Target, a bacterial ABM domain-containing protein: MLSIRPLDPVVPIHQQLQCSESPVVLVNLFTVDQDDIPDLLRAWELDANWMKLRAGYISTQLHQAIGGSSMFLNYAVWESVERFREAFSHPDFANALGRYPSSALAMPHLFTKVAVPNICTV

Starting antibody Fv, with each chain numbered sequentially: VH: QVQLVQSGAEVKKPGASVKVSCKASGYSFDFTRLNWMRQAPGQGLEWMGWIVPLLGAPKYADKFQGRVTFTLDTSISTAYMELSRLRSDDTAVYYCARDVNRHTIIGYWGQGTLVTVSS VL: DVVMTQSPLSLPVTLGQPASISCRSSQSLLESKGNTLRHWYLQKPGQSPQLLIYKISNRASGVPDRFSGSGSGTDFTLKISRVEAEDVGVYYCMQELGGILTFGQGTKLEIK

This is the structural model for those sequences.
Amino acid sequence: MLSIRPLDPVVPIHQQLQCSESPVVLVNLFTVDQDDIPDLLRAWELDANWMKLRAGYISTQLHQAIGGSSMFLNYAVWESVERFREAFSHPDFANALGRYPSSALAMPHLFTKVAVPNICTV
Amino acid sequence: QVQLVQSGAEVKKPGASVKVSCKASGYSFDFTRLNWMRQAPGQGLEWMGWIVPLLGAPKYADKFQGRVTFTLDTSISTAYMELSRLRSDDTAVYYCARDVNRHTIIGYWGQGTLVTVSS
Amino acid sequence: DVVMTQSPLSLPVTLGQPASISCRSSQSLLESKGNTLRHWYLQKPGQSPQLLIYKISNRASGVPDRFSGSGSGTDFTLKISRVEAEDVGVYYCMQELGGILTFGQGTKLEIK
Repeated sequence: MLSIRPLDPVVPIHQQLQCSESPVVLVNLFTVDQDDIPDLLRAWELDANWMKLRAGYISTQLHQAIGGSSMFLNYAVWESVERFREAFSHPDFANALGRYPSSALAMPHLFTKVAVPNICTV
Repeated sequence: QVQLVQSGAEVKKPGASVKVSCKASGYSFDFTRLNWMRQAPGQGLEWMGWIVPLLGAPKYADKFQGRVTFTLDTSISTAYMELSRLRSDDTAVYYCARDVNRHTIIGYWGQGTLVTVSS
Repeated sequence: DVVMTQSPLSLPVTLGQPASISCRSSQSLLESKGNTLRHWYLQKPGQSPQLLIYKISNRASGVPDRFSGSGSGTDFTLKISRVEAEDVGVYYCMQELGGILTFGQGTKLEIK
């Protein structure tokens, strides 16, 4: 089963769910044992197929860490915190955790774009 | 070292409710999955469900759906199991148990809480 | 629903002799070698259960090497190469499938 822990223990994601931001970026970092990667990818595929049907879903992209690391990064975009909260709190999402290998850990956090002059725009 | 310390034994009448507490001690609350099991006198272990602290969403075994509620108070590192509409066959030792830090594998058990349901 | 069937349910053993406990799941779970969620627990008299073997064959910290686990398909086995007096208690197999945990009935190991 997937373990879930806060990426920021000072402001954990369940506190961020009280915010009113639109749009919002989910960053979800995974750690997993090397031998469990195929099981992680299968579980994530099923999870993503469910997520893409949720109201307010925009996009997702899974990234694999390089250099023999067994970490993954999911970068996802949602219309709002409210829409993401509805999916994150759904019983079907909690039930989907059981598909993941026991070594899998997810650390999710929510972000918005920041404008930095001459570097990036919102 | 992490320890799970449960509330003391309780005696209840049929139709009542019981709320068992499970406090993590020795470290800050770490959001690890917590399971609840029970064991009737002279019987085997029975899984009741789990809670994922960060989601606050529990999973209940079908047998207990509608009678059991798992809750958390993360500010005091304590989990609760409440069982309602108690029957005499709910007499058991109730255990909380958590996963080992690296894996979703139950490795740490509380001391157990005896709940006796008698008229 | 998954049913876990343990055999035997009562196991009287002479000190120093081997013991074997088997467990069968009514439903096959095929995961990668590292993801087979089948475990063994020991409950000593008057104590809470303790993890002995996880993921079929991995010994938990502090478990003596006389305990070993094996299995394939729906069947898995706990072996004790030489039973000692401290091994007395009830042994439970357990499987986690899709976030649902199922225990076997227990095997009471006694010194005869």

All structures and binding outcomes here come from prediction, and none has been measured.

## Mutant 1: light-chain N35D

Light-chain N35, in CDR-L1, hydrogen-bonds to target D39. In the prediction, N35D leaves the binder about as sticky toward the target as before.

The aspartate gives up that bond and rests against target P101, while heavy-chain T32 loses its bond to target R5. Neither bond appears essential. The starting sequence remains the working design.

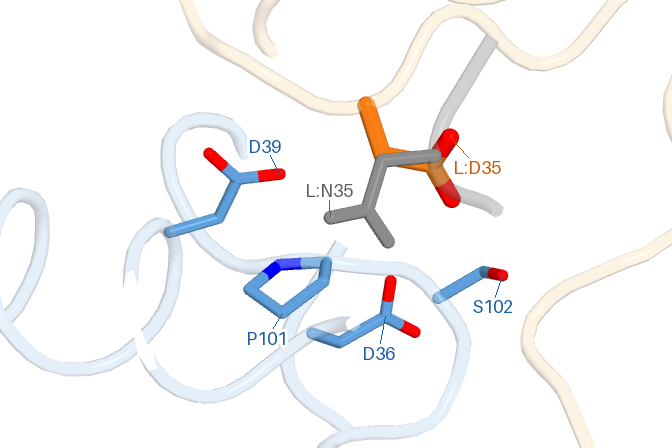
Light-chain N35D, with the old side chain in gray, the new one in orange, and target D36, D39, P101 and S102 in blue. Only one of the repeated predictions is pictured each time, with dashes for its possible hydrogen bonds; the description keeps to bonds found in a majority of the models.

## Mutant 2: heavy-chain W50S

Heavy-chain W50, in CDR-H2, lies against target M1. Compared with the working design, W50S is computed to be strongly negative for binding.

The mutant has no reliable pose from which to read contacts. Serine probably cannot replace the broad nonpolar surface that the indole offers the methionine. W50 stays.

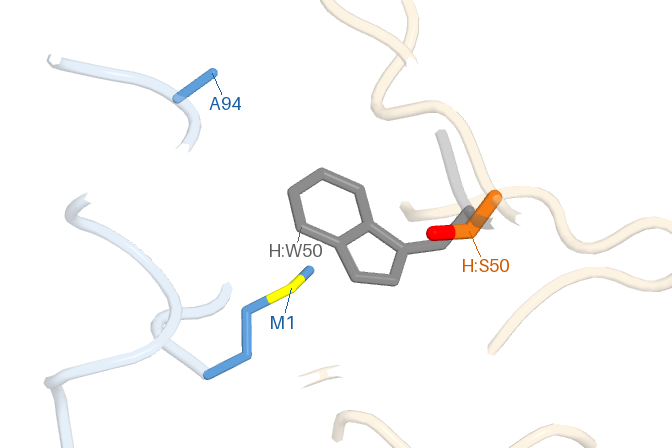
Heavy-chain W50S with target M1 and A94.

## Mutant 3: heavy-chain L54F, light-chain N35R

Heavy-chain L54, in CDR-H2, nestles among target I4, R5, P6, I13 and H14, and light-chain N35 bonds to target D39. Given L54F and N35R, predicted binding drops.

The complex cannot be placed with confidence. Both replacements are larger and could crowd the interface, but this pair alone does not show which is responsible. Neither is kept.

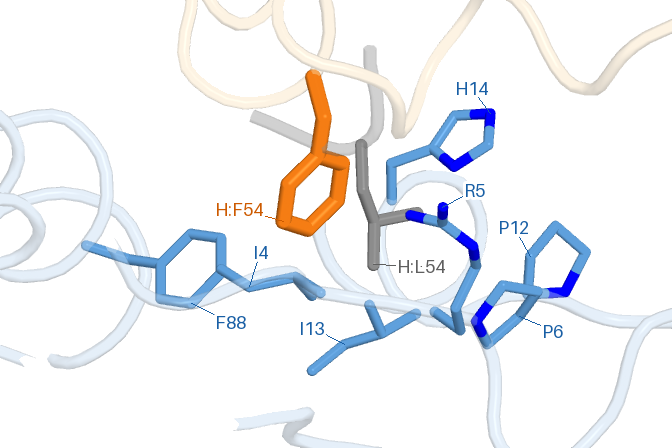
Heavy-chain L54F among target I4, R5, P6, I13 and H14.

## Mutant 4: heavy-chain N101Q

Heavy-chain N101, in CDR-H3, only grazes target R5. The modelled interaction between the target and the N101Q variant is essentially unaffected.

Glutamine brushes R5 just as lightly, and heavy-chain H103 gains contact with target S102. A slightly longer amide seems to do the same small job, and the working design keeps N101.

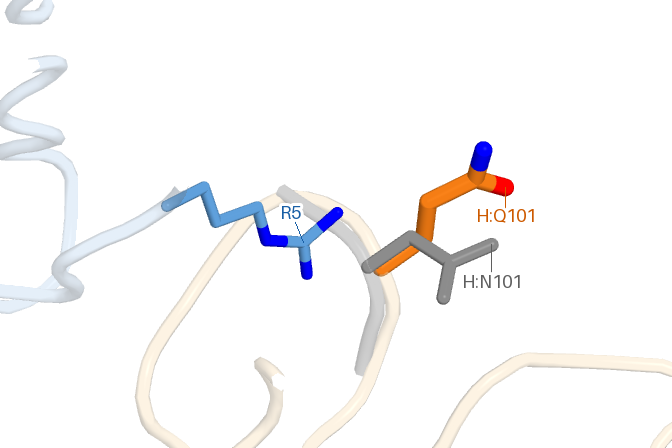
Heavy-chain N101Q beside target R5.

## Mutant 5: heavy-chain R33D, light-chain N35I

Heavy-chain R33, in CDR-H1, leans on target M1, while light-chain N35 has its bond to target D39. Together, R33D and N35I are predicted to make the binder far less sticky.

No trustworthy pose emerges. Aspartate reverses the charge and removes the long side chain beside M1, and isoleucine's side chain cannot hydrogen-bond to D39. Either could contribute, and both are discarded.

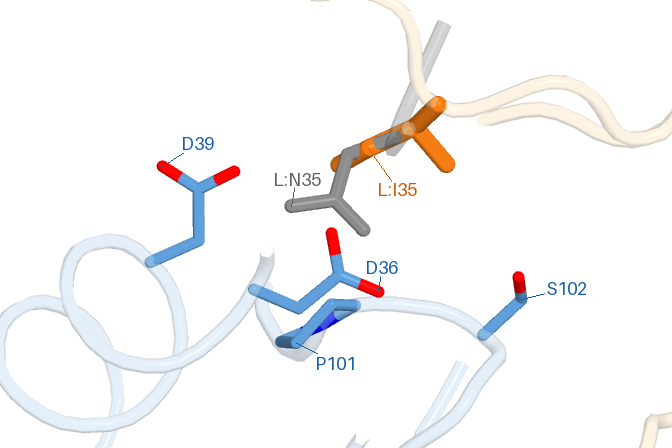
Light-chain N35I with target D36, D39, P101 and S102.

## Mutant 6: light-chain G99S

Light-chain G99, in CDR-L3, makes glancing contact with target G98. Against the working design, the computed effect of G99S on binding is negative.

The pose is uncertain, and so faint a contact does not explain the loss. The loop may need glycine's backbone freedom, or there may be no room for a side chain. The glycine is retained.

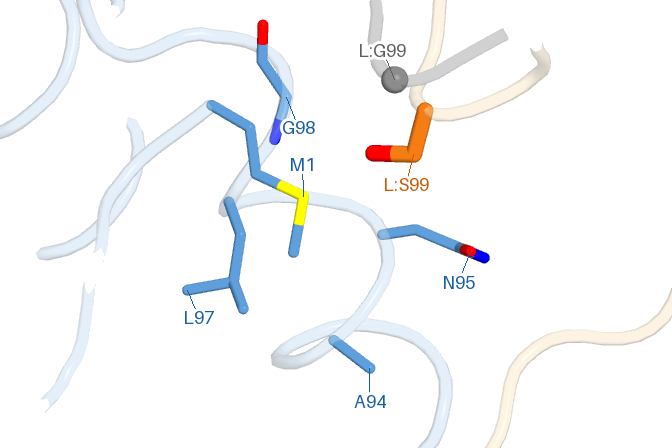
Light-chain G99S near target M1, A94, N95, L97 and G98.

## Mutant 7: heavy-chain L54F

Heavy-chain L54, surrounded by target I4, R5, P6, I13 and H14, now changes on its own. With L54F, predicted binding falls sharply.

There is no dependable pose. Since both residues are hydrophobic, shape is the likely problem: a rigid ring may not fit where branched leucine does. L54F is thus enough to account for the loss in mutant 3, where light-chain N35R may have softened it. L54 stays.

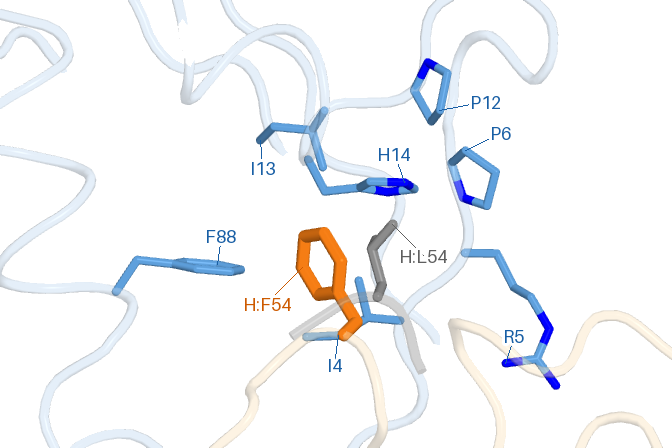
Heavy-chain L54F with target I4, R5, P6, P12, I13, H14 and F88.

## Mutant 8: heavy-chain T32N and H103R

Heavy-chain T32, in CDR-H1, hydrogen-bonds to target R5, and heavy-chain H103, in CDR-H3, sits against target S103. The predicted interaction is little changed by T32N and H103R.

Asparagine preserves the bond to R5. Arginine keeps the S103 contact and adds a salt bridge to target D33, whose benefit may be offset by the cost of desolvating the charges and fixing a flexible side chain. Neither mutation is carried forward.

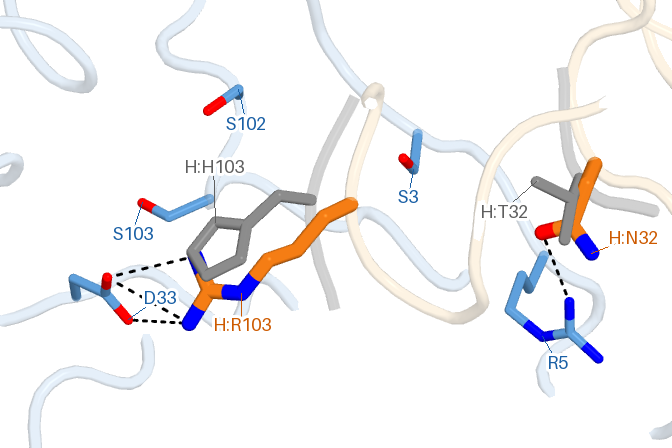
Heavy-chain H103R and T32N with target S3, R5, D33, S102 and S103.

## Mutant 9: heavy-chain R33Y and W50I

Heavy-chain R33 and W50 both touch target M1. In the model, R33Y with W50I renders the binder much less sticky toward the target.

No clear pose is found. The two effects cannot be separated, but along with mutants 2 and 5, this suggests that M1 needs a particular fit which general hydrophobicity does not supply. The working design is unchanged.

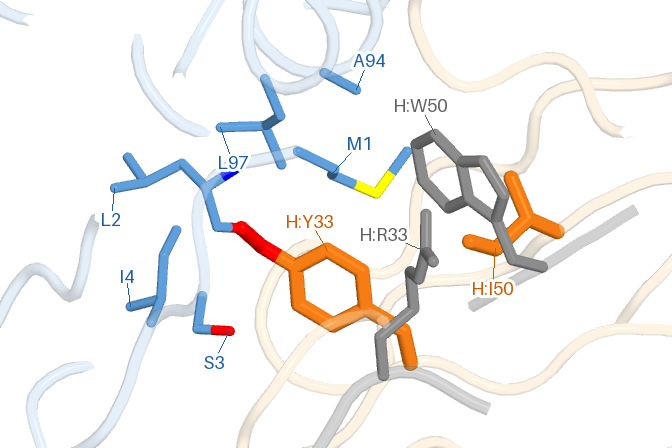
Heavy-chain R33Y and W50I with target M1, L2, S3, I4, A94 and L97.

## Mutant 10: heavy-chain H103Y

Heavy-chain H103 contacts target S103. Set against the working design, H103Y is computed to be positive for binding.

Tyrosine lies along target S102 and S103 and hydrogen-bonds to target D33. Arginine also reaches D33 in mutant 8 without a net gain, so the advantage plausibly comes from a rigid ring that covers the surface while presenting its hydroxyl. H103Y enters the working design.

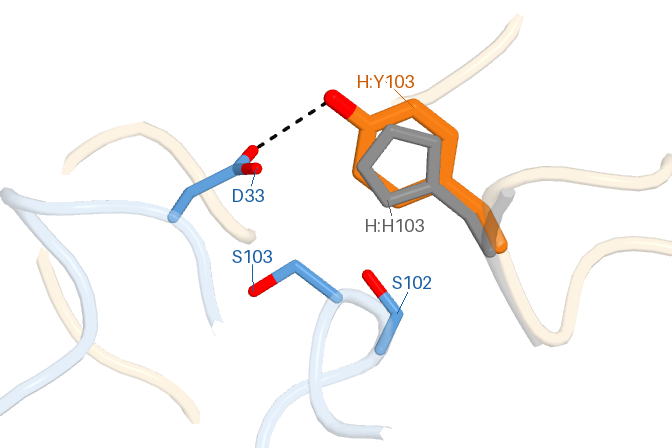
Heavy-chain H103Y with target D33, S102 and S103.

## Mutant 11: heavy-chain T32Y, light-chain G98L

In the updated working design, heavy-chain T32 has no consistent target contact, and light-chain G98, in CDR-L3, skims target G98. Given T32Y and G98L, predicted binding rises greatly.

The tyrosine meets target R5, the leucine meets target R99, and the pose shifts. Heavy-chain D30 reaches target H14, and heavy-chain F31 gains contact with target I4 and a backbone hydrogen bond to R5. Heavy-chain L54 leaves target R5 and P6, and heavy-chain L55 leaves I4.

Larger side chains lying along the target arginines may favor this new seating, though neither mutation can be credited alone. Both are adopted.

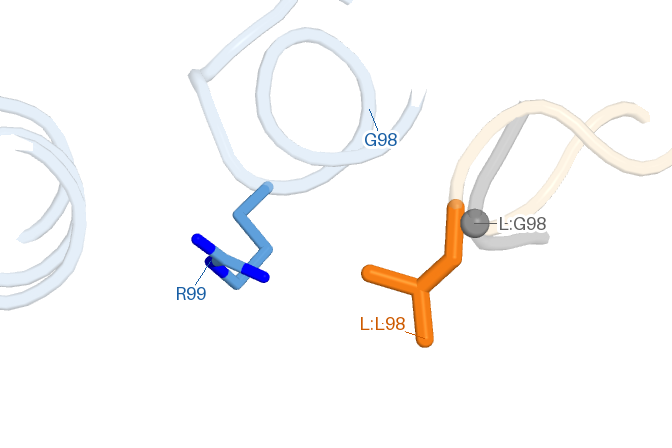
Light-chain G98L beside target G98 and R99.

## Mutant 12: heavy-chain F31I and K59L

Heavy-chain F31, in CDR-H1, touches target I4, R5, P6, P12, I13 and H14, with a backbone hydrogen bond to R5. Heavy-chain K59, in CDR-H2, hydrogen-bonds to target N95. With F31I and K59L, the modelled interaction suffers.

Isoleucine retains only P6, and leucine touches N95 without bonding. Heavy-chain Y32, L54 and A57 lose target R5, F88 and P91, respectively, although L54 regains R5 and heavy-chain L55 and Y103 pick up I4. The lost ring and the lost hydrogen bonds are both plausible causes. The pair is set aside.

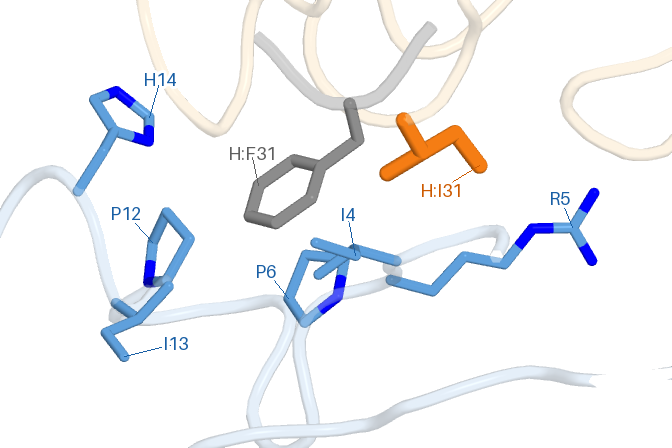
Heavy-chain F31I with target I4, R5, P6, P12, I13 and H14.

## Mutant 13: heavy-chain F31D and A57I

Heavy-chain F31 spans target I4 to P6 and P12 to H14, while heavy-chain A57, in CDR-H2, rests on target P91. F31D and A57I together are predicted to make the binder stickier.

The pose shifts again. Aspartate stays against target R5 and keeps the backbone bond, and isoleucine settles on target F93 and A94. Heavy-chain L54 trades target H14 and F88 for R5 and P6, heavy-chain L55 recovers I4, and heavy-chain Y32 loses R5.

A negative charge probably suits R5, and a larger aliphatic group the hydrophobic patch at F93, but their shares are unknown. The ring at heavy-chain position 31 appears dispensable in this setting. Both mutations join the working design.

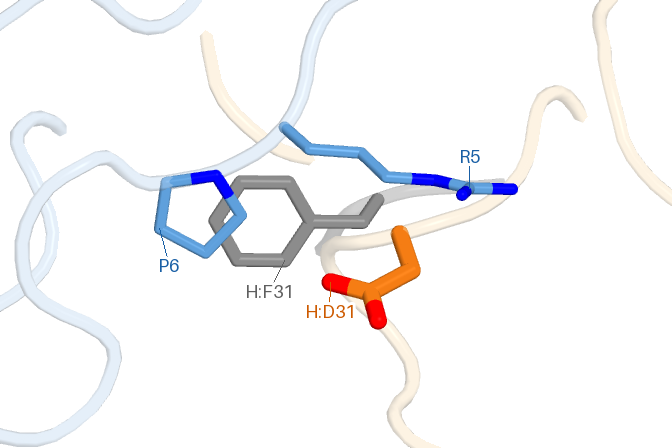
Heavy-chain F31D with target R5 and P6, the old binder laid onto the new pose.

## Mutant 14: light-chain E31N and L98A

Light-chain E31, in CDR-L1, has no persistent target contact, and light-chain L98 now only brushes target G98 and R99. Relative to the working design, E31N with L98A is computed to be strongly negative for binding.

Asparagine just reaches target D39, and alanine grazes target G98. Heavy-chain D31 slides from target R5 to P6, heavy-chain N101 loses a backbone bond to R5, and heavy-chain L55 loses target I13. Heavy-chain Y32 and W50 gain target R5 and L97, respectively.

The local contacts do not explain so large a loss, which may reflect altered loop support or charge. Neither mutation is kept.

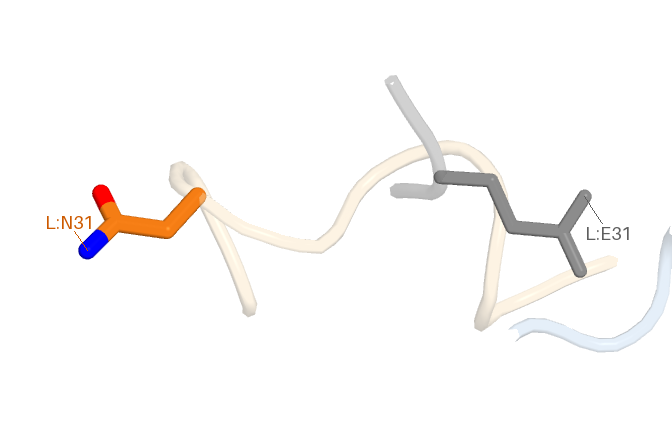
Light-chain E31N, the old binder laid onto the new pose, with no target residue near enough to draw.

## Final design

Mutant 13 is the best overall, with predicted binding far better than the start. It carries heavy-chain F31D, T32Y, A57I and H103Y and light-chain G98L, and its interface is modelled with confidence.

Final sequence: VH: QVQLVQSGAEVKKPGASVKVSCKASGYSFDDYRLNWMRQAPGQGLEWMGWIVPLLGIPKYADKFQGRVTFTLDTSISTAYMELSRLRSDDTAVYYCARDVNRYTIIGYWGQGTLVTVSS VL: DVVMTQSPLSLPVTLGQPASISCRSSQSLLESKGNTLRHWYLQKPGQSPQLLIYKISNRASGVPDRFSGSGSGTDFTLKISRVEAEDVGVYYCMQELLGILTFGQGTKLEIK

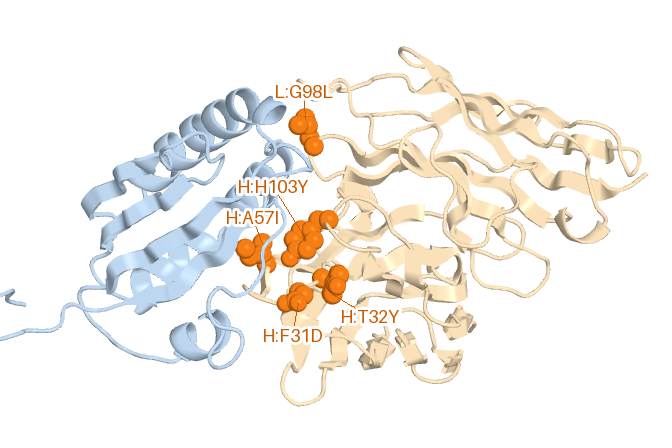
The whole final complex, with the target in pale blue, the binder in pale orange and side chains that differ from the start as orange spheres.

The predictions favor a binder whose heavy chain grips the target's N-terminal segment. Heavy-chain R33 and W50 offer long and aromatic side chains to target M1, while aliphatic heavy-chain V52, L54 and L55 gather around target I4, the leucines also reaching I13. Tyrosine is favored at heavy-chain 103, where it now lies along target M1 to I4, making hydrogen bonds that involve the backbone in place of its earlier bond to D33. Polar heavy-chain D31 and N101 engage target R5, and heavy-chain D30 bonds to target H14.

On the target's helix, the favored design places hydrophobic heavy-chain I57 against F93 and A94, and a hydrogen-bond donor, heavy-chain K59, at N95. Pairs that arrive together are best kept together: heavy-chain D31 with I57, and heavy-chain Y32 with light-chain L98.

The predictions argue against shrinking heavy-chain W50, reworking the residues around target M1, or putting phenylalanine at heavy-chain 54. They also disfavor serine at light-chain 99 and the light-chain pair E31N and L98A, even though those positions make little direct contact with the target.